Reshaping a nanobody against a fungal octanoyltransferase

An arginine stands out at this site, sitting on a helix among acidic and aliphatic neighbours. It belongs to the target, an octanoyltransferase from Agaricomycetes, and the binder is a 119-residue nanobody. All structures and binding effects here are computed estimates that await experimental confirmation.

Target sequence: MLPILTHTFRRPLPYLPTLLAQNKIHAFQLENRRVDPDGTPDVVLLLEHRPVYTAGRRQKLDDLEVERDRLQGIGADWVQTDRGGQTTYHGPGQLTVYPLLDIGRNKVPIRDYICNLELSLREHLKIHYKLTHYPSEHTGVFLSPDEKIASIGVHVRHRLTTHGIAMNITKEPTAWFDQVVACGLDGVRAASIEGASGKHVSVPQEAQKFAEIFSKKMGRDLRPLDESHPAIWDIVQDLEQKALAAGPWHNKPTTFR

Starting nanobody: QLQLVESGGGLVQPGGSLRLSCEASGFTFSLGKMGWYRQAPGKQRELVAFISRFDTPIYADSVKGRFTISRDNAKNTVYLQMNSLRPEDTAIYYCAALAGIDGETRYYWGKGTPVTVSS

Here is the predicted structure of the unmutated complex.
């Protein structure tokens, strides 16, 4: 079985260019699968985003503009999506992992794929930090009824996956999450590994540790993406360049001085 | 069910002060996010101040240092202390709350309280 090609980004990524890069990799995988069904590579992207709120469709357009203006005003990017649902946050201090896998070729049902993502998150927390998950009826990983440390949101088209998971590593995401009512779950606050464990942590180190657990849970070896896969390599390098060009970002929401 | 009732508006001279209040009902105040918006004649509604459920305030640049938002969970009330008022602060001031209802995030608005800053 071919290894999964990995890339870990060194700079926080702007959300919309990253979404477009996922879509370009998806299109390549879909097209190449027609001519080389067993040789089309699976890809996993590991990253942080620049501070961004992503919004689904709301019942009222005026409320969407009010929310957008408020959230942009505190120093985050804002991206409107067509999906139903609620505003969520990505940004520095949060590890985001986008597995771009052919689950049809690998004979992995969607439900099992989602379960493997959840198990990877739970094992990471337990093995490295002795943090035991709280069983919740809601999607994601909770540490208590009102503390959510990781989210799972996948999209599957033509048996190819996009999106994935986000796990809060440092304390920084908490202040940004405090600015929205995520998922209609009043009283749920974003937790983080730093907050729950009291340990010094970094997203790059956690990305490496998580990748090893993910490899085991998927039963797949990982290999760094390089120039030997030029179509995917060029997409990822363009995204690296866009991240470099995007400039500085805010480390926390703007607050009263 | 959810209702927001503003009070404390009125006429004041430049350099004066007002304290606006907004009492919430049908809503768990400690779980909600609340703020103040204003709308002057012929202008779009704009953010004045917003306070998270963890008491973290955010202000528009035009009011920073002059206005202070706070909340009192025991009274289900959010306040806006407005100092050093200017004629450009003249507007209808609306209380706003952000709540999760039926699995969706929605904004709720009060009826507004007028504030006039004039000699």
């Amino acid at each position: 079985m071919l290894p999964i090609l990995t890339h870990t980004f060194r700079r926080p990524l702007p959300y919309l260019p990253t979404l477009l890069a996922q879509n370009k990799i998806h299109a390549f995988q879909l097209e190449n699968r027609r001519v080389d069904p067993d040789g089309t590579p699976d890809v996993v992207l590991l990253l942080e985003h620049r501070p961004v709120y992503t919004a689904g469709r709301r019942q009222k357009l005026d409320d969407l503009e009010v929310e957008r203006d408020r959230l942009q005003g505190i120093g985050a990017d804002w991206v409107q999506t067509d999906r139903g649902g609620q505003t969520t946050y990505h940004g520095p201090g949060q590890l985001t992992v986008y597995p771009l896998l052919d689950i049809g070729r690998n004979k992995v049902p969607i439900r099992d794929y989602i379960c493997n993502l959840e198990l990877s998150l739970r094992e990471h927390l337990k093995i490295h930090y002795k943090l035991t998950h709280y069983p919740s009826e809601h999607t994601g990983v909770f540490l208590s009824p009102d503390e959510k440390i990781a989210s799972i949101g996948v999209h599957v088209r033509h048996r190819l996956t996009t999106h994935g998971i986000a796990m809060n590593i440092t304390k920084e995401p908490t202040a940004w999450f405090d600015q929205v009512v995520a998922c209609g779950l009043d009283g749920v606050r974003a937790a983080s590994i730093e907050g729950a464990s009291g340990k010094h942590v970094s997203v790059p180190q956690e990305a490496q540790k998580f990748a090893e657990i993910f490899s085991k849970k998927m039963g797949r070896d990982l290999r760094p993406l390089d120039e030997s896969h030029p179509a995917i390599w060029d997409i990822v390098q363009d995204l690296e360049q866009k991240a470099l060009a995007a400039g500085p970002w805010h480390n926390k929401p703007t607050t009263f001085r | 069910q959810l209702q927001l009732v503003e009070s404390g508006g009125g006429l004041v001279q430049p350099g004066g002060s007002l304290r606006l209040s907004c009492e919430a009902s049908g809503f768990t105040f400690s779980l909600g996010k609340m703020g103040w918006y204003r709308q002057a004649p012929g202008k779009q509604r704009e953010l004045v101040a917003f306070i998270s459920r963890f008491d973290t305030p955010i202000y528009a640049d035009s009011v920073k240092g002059r206005f202070t938002i706070s909340r009192d969970n025991a009274k289900n009330t959010v306040y806006l202390q407005m100092n050093s008022l200017r004629p450009e602060d003249t507007a209808i001031y609306y209380c706003a709350a952000l709540a999760g209802i039926d699995g969706e995030t929605r904004y709720y608005w009060g009826k507004g309280t007028p504030v006039t800053v004039s000699s």

Numbering runs sequentially along each chain, not by an antibody scheme. The arginine is target R70, and binder L47 and F50 lie against it. Binder Y107 hydrogen-bonds to target E67 and R70, while binder Y37 and W109 meet target V66. Binder K33, F54 and I58 reach a second target patch, from D178 to V181.

1. We begin with F to K at position 54 and Y to M at position 59, both in CDR2. Predicted binding deteriorates sharply. F54 rests against target D178 and R189, whereas Y59 has no lasting partner. The variant cannot be placed reliably, so a penalty for bringing lysine near R189 is only a guess.

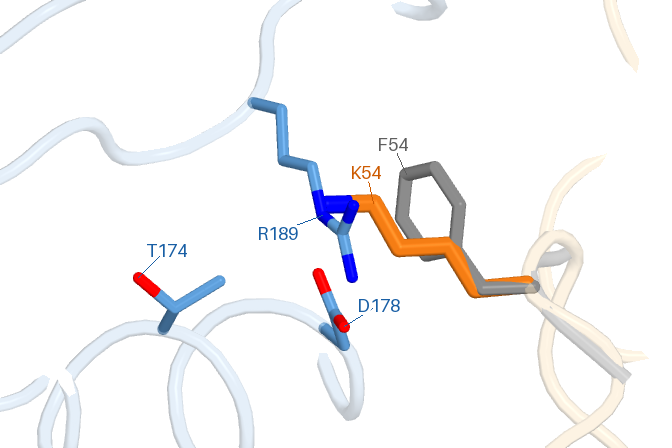
F to K at position 54, overlaid on the earlier pose near target D178 and R189, with the old side chain gray, the new one orange and target residues blue. In every panel, a dashed line is a polar contact in that particular model; some don't hold up in repeat predictions, and the text doesn't count them.

2. If T to P at position 105 is introduced into CDR3, binding is predicted to improve. Threonine only grazes target V181, while proline settles against V181 and Q86, and binder I58 gains target R70. The ring probably supplies nonpolar surface and stiffens the loop. This becomes the running best.

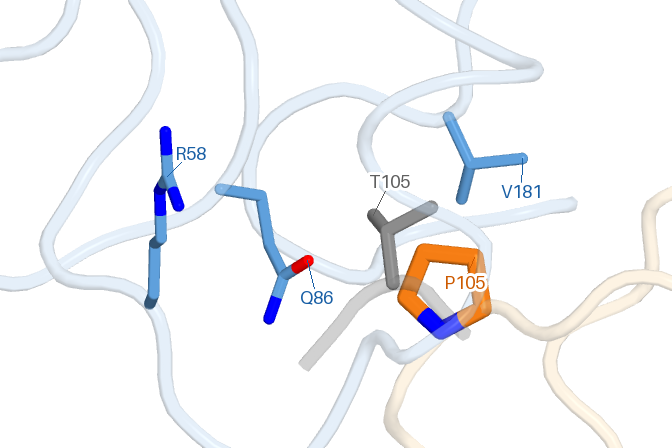
T to P at position 105, with target R58, Q86 and V181.

3. K to L at position 33 in CDR1, with A to P at position 99 in CDR3, seems to enhance modelled affinity. Lysine spans target D178 to V181 and hydrogen-bonds to the backbone there; leucine keeps only Q179. P99 merely brushes target V181, but binder I101 gains V181 and G184, and the binder's T56 backbone bonds to Q179. The loops may seat better, though neither replacement can be credited alone. Both are carried forward.

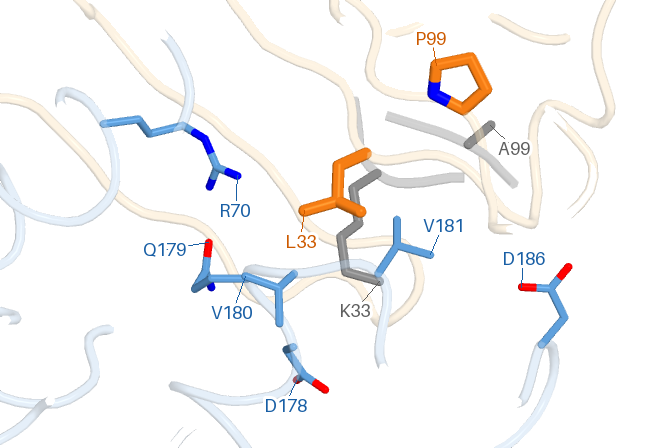
K to L at position 33 and A to P at position 99, with target D178 to V181.

4. With L to Y at position 33 and F to Y at position 54, the prediction is a far looser binder than the running best. Y33 keeps target Q179, reaches V181 and hydrogen-bonds to the D178 and V180 backbone, while Y54 retains phenylalanine's partners. Binder I101, however, loses target V181 and G184. The bulkier Y33 may crowd out CDR3, at a cost the new bonds do not repay.

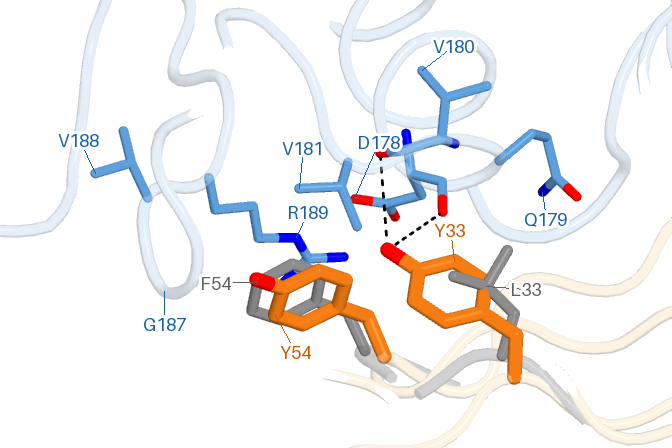
L to Y at position 33 and F to Y at position 54, with target D178 to V181 and R189.

5. P to L at position 105 plus Y to L at position 107 leaves a much weaker predicted binder. L105 spreads over target D63, E67 and V181, but L107 holds only V66 and lacks tyrosine's hydrogen bonds to E67 and R70. The pose shifts, and binder L47 and I58 leave R70 too. A loosened grip on this helix is the plausible cause, although either replacement could contribute.

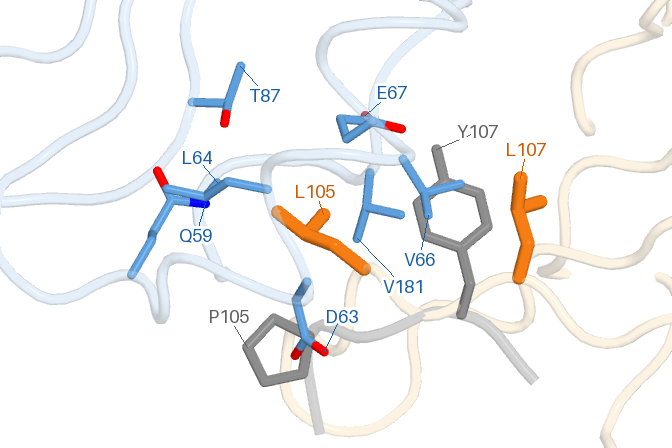
P to L at position 105 and Y to L at position 107, with target D63, V66, E67 and V181.

6. After F to K at position 50 in CDR2, computed binding deteriorates greatly. Phenylalanine lies against target R70, and with lysine no dependable pose emerges. An aromatic face suits arginine, whereas another positive charge would presumably repel it.

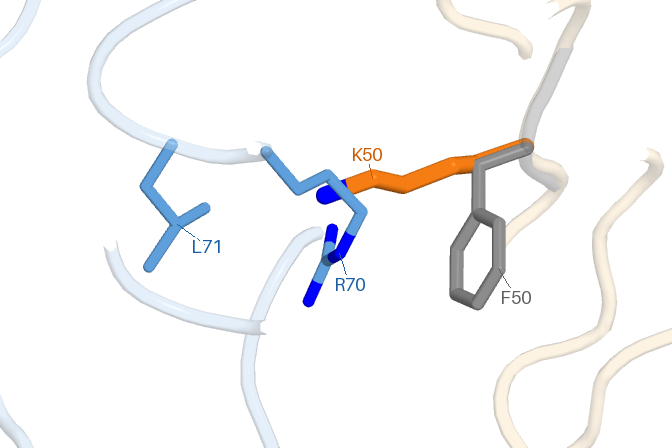
F to K at position 50, overlaid on the earlier pose near target R70 and L71.

7. If we introduce L to V at position 33, binding is expected to weaken severely. The side chain trades target Q179 for V181, binder T56 loses its backbone bond to Q179, and binder I101 loses V181. Being nonpolar is evidently not enough, and leucine's length and shape appear to matter.

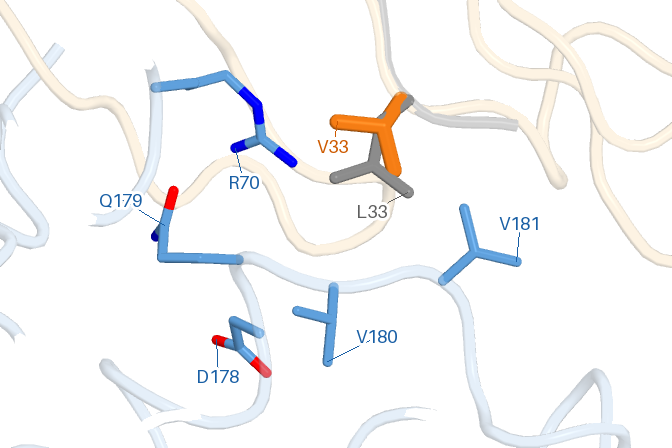
L to V at position 33, with target Q179 and V181.

8. F to Q at position 50 with Y to W at position 107 seems to diminish predicted affinity drastically. Both original residues engage target R70. Glutamine removes an aromatic face, and tryptophan exchanges a hydroxyl for a larger ring system. Without a trustworthy pose, the contacts cannot tell us which matters more.

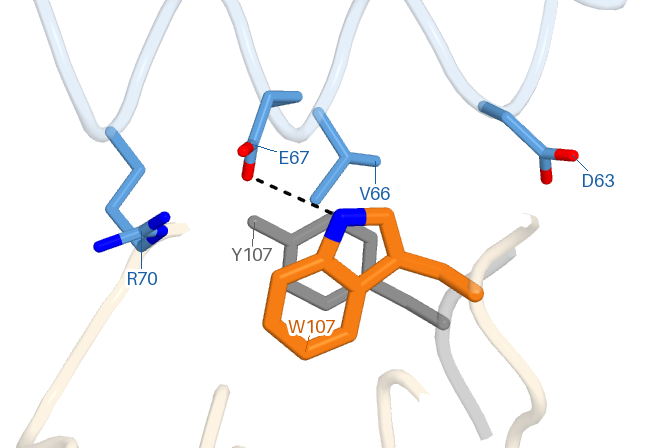
Y to W at position 107, with target D63, V66, E67 and R70.

9. G to A at position 32 and G to I at position 100 give a variant computed to be tighter than the running best. Position 32 has no stable contact before or after. I100 leans on target V181, which glycine only skims. CDR3 also redistributes its contacts: binder I101 leaves V181, G184 and D186, while E104 and P105 reach target R58, and E104 bonds to the Q59 backbone. Better cover for V181 may help, as may having fewer flexible glycines. Both replacements join the running best.

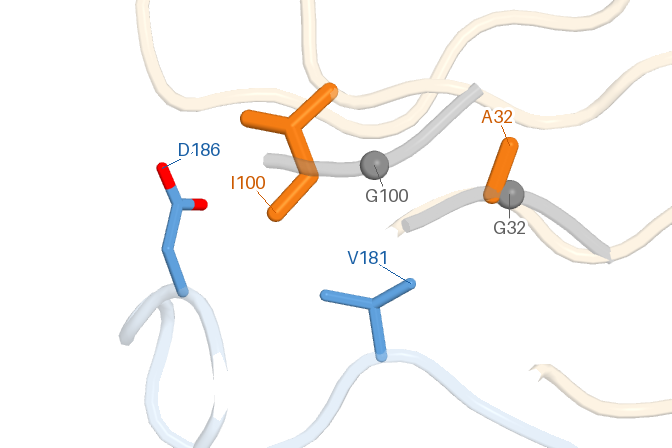
G to I at position 100 and G to A at position 32, with target V181 and D186.

10. I to L at position 58 leaves a predicted binder of about equal strength. Leucine keeps target I74 and Q179 but gives up R70 and P253, suggesting that those contacts are dispensable for this side chain. The running best keeps isoleucine.

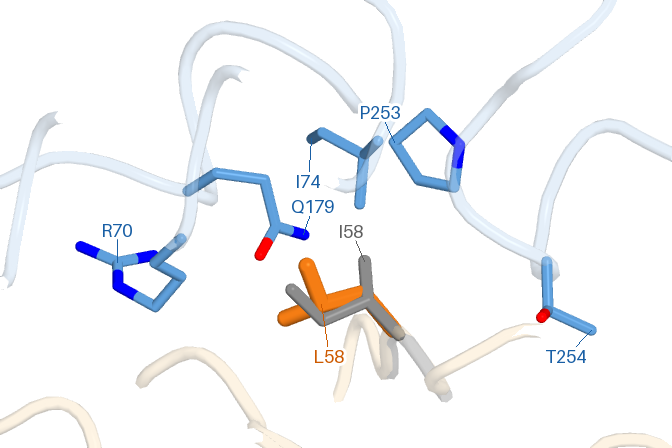
I to L at position 58, with target R70, I74, Q179 and P253.

11. Modelled binding after S to G at position 52 and I to Y at position 100 remains comparable. Glycine largely withdraws from target D178, while tyrosine keeps V181 and adds C183. Binder L33 gains target V180, and binder E104 bonds to the K60 backbone. Gains and losses may cancel, and neither replacement is kept.

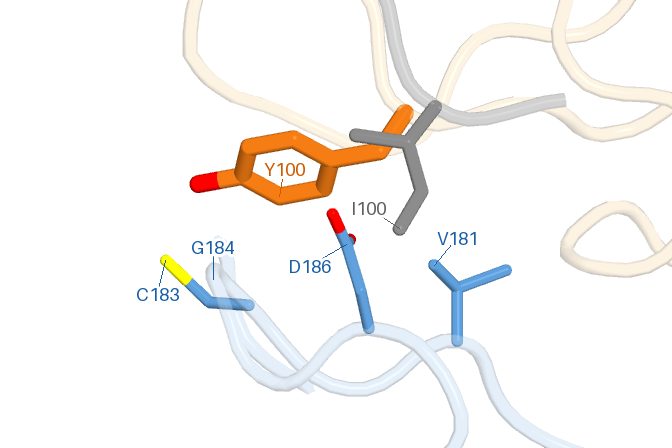
I to Y at position 100, with target V181 and C183.

12. If S to G at position 52 comes with P to D at position 57, binding is expected to stay about the same. Proline hardly reaches the target's C-terminal tail, whereas aspartate hydrogen-bonds to T254 and forms a salt bridge with R257. Meanwhile, binder G52 and F54 draw back from target D178. That loss, or the cost of stripping water from polar groups, may offset the new bonds. The running best stands.

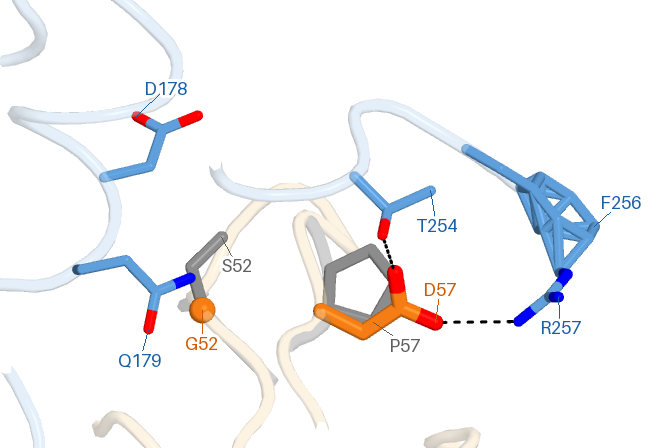
P to D at position 57 and S to G at position 52, with target D178, T254 and R257.

13. Y to E at position 107 appears to cut computed affinity steeply. Tyrosine lies along target D63, V66 and E67 and bonds to E67 and R70; the glutamate variant has no convincing pose. Although glutamate could pair with R70, it removes the ring and would bring negative charge beside D63 and E67, both plausible penalties.

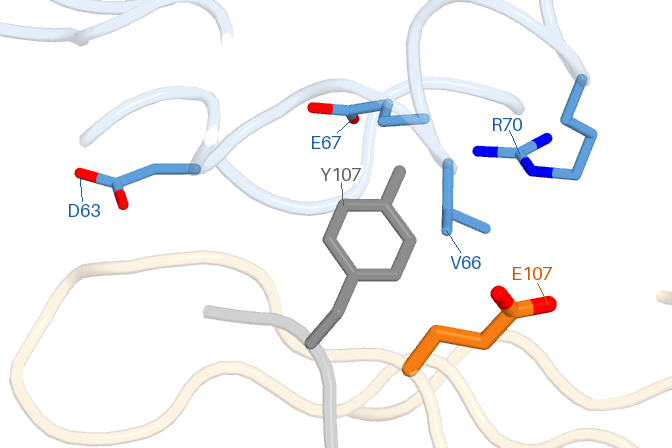
Y to E at position 107, with target D63, V66, E67 and R70.

14. With R to N at both positions 53 and 106, the binder is predicted to be looser than the running best. Position 53 nearly loses target G187, and position 106 loses its hydrogen bond to Q59. Binder E104 also leaves target R58, and new contacts from binder D61 and K64 to target T255 do not compensate. Asparagine may be too short at one or both positions.

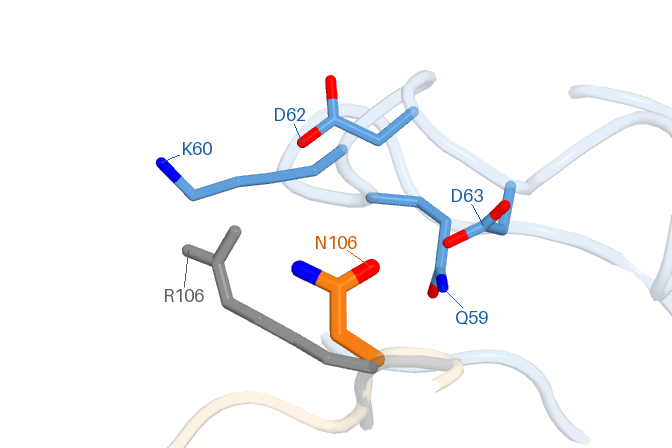
R to N at position 106, with target Q59, K60 and D63.

15. F to I at position 54 with P to Y at position 57 leaves a weaker binder in the prediction. I54 still meets target D178 and R189, and Y57 finds no steady partner. Between them, binder T56 loses target A175 and D178, including a hydrogen bond. The cost may therefore come from disturbing a neighbour.

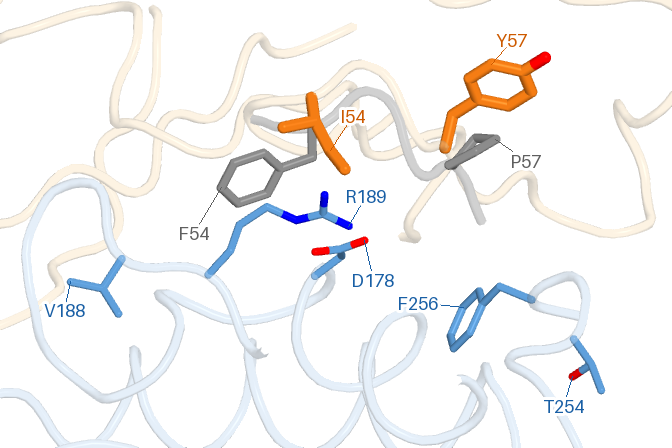
P to Y at position 57 and F to I at position 54, with target D178, R189, T254 and F256.

16. After P to L at position 57 and R to H at position 106, predicted binding remains comparable. L57 touches target F256 and makes a backbone hydrogen bond with T254. H106 exchanges the bond to target Q59 for one to D63 and rests against K60, while binder E104 loses R58. This looks like an even trade, and neither replacement is retained.

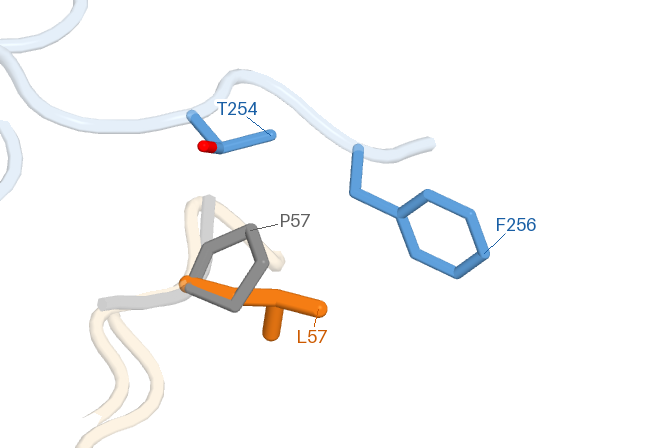
P to L at position 57, with target T254 and F256.

The overall best is variant 9, predicted to bind far better than the start. It carries A32, L33, P99, I100 and P105.

Final nanobody: QLQLVESGGGLVQPGGSLRLSCEASGFTFSLALMGWYRQAPGKQRELVAFISRFDTPIYADSVKGRFTISRDNAKNTVYLQMNSLRPEDTAIYYCAALPIIDGEPRYYWGKGTPVTVSS

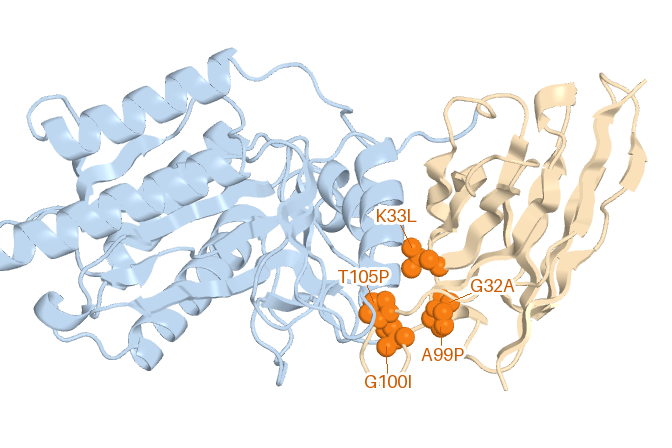
The whole final complex, with the target pale blue, the binder pale orange and side chains that differ from the start as orange spheres.

For this target, the predictions favor aromatic binder residues at the R70 helix: phenylalanine at 50 and tyrosine at 107, supported by isoleucine or leucine at 58. Around target Q179 and V181 they favor fitted nonpolar side chains, with leucine at 33, proline at 105 and a substantial residue such as isoleucine at 100. They also lean toward keeping binder F54 and T56 against target D178, though that evidence comes from paired replacements. They argue against lysine at 50, glutamate at 107 and valine, or probably tyrosine, at 33, and they show no net reward for extra bonds to the target's tail.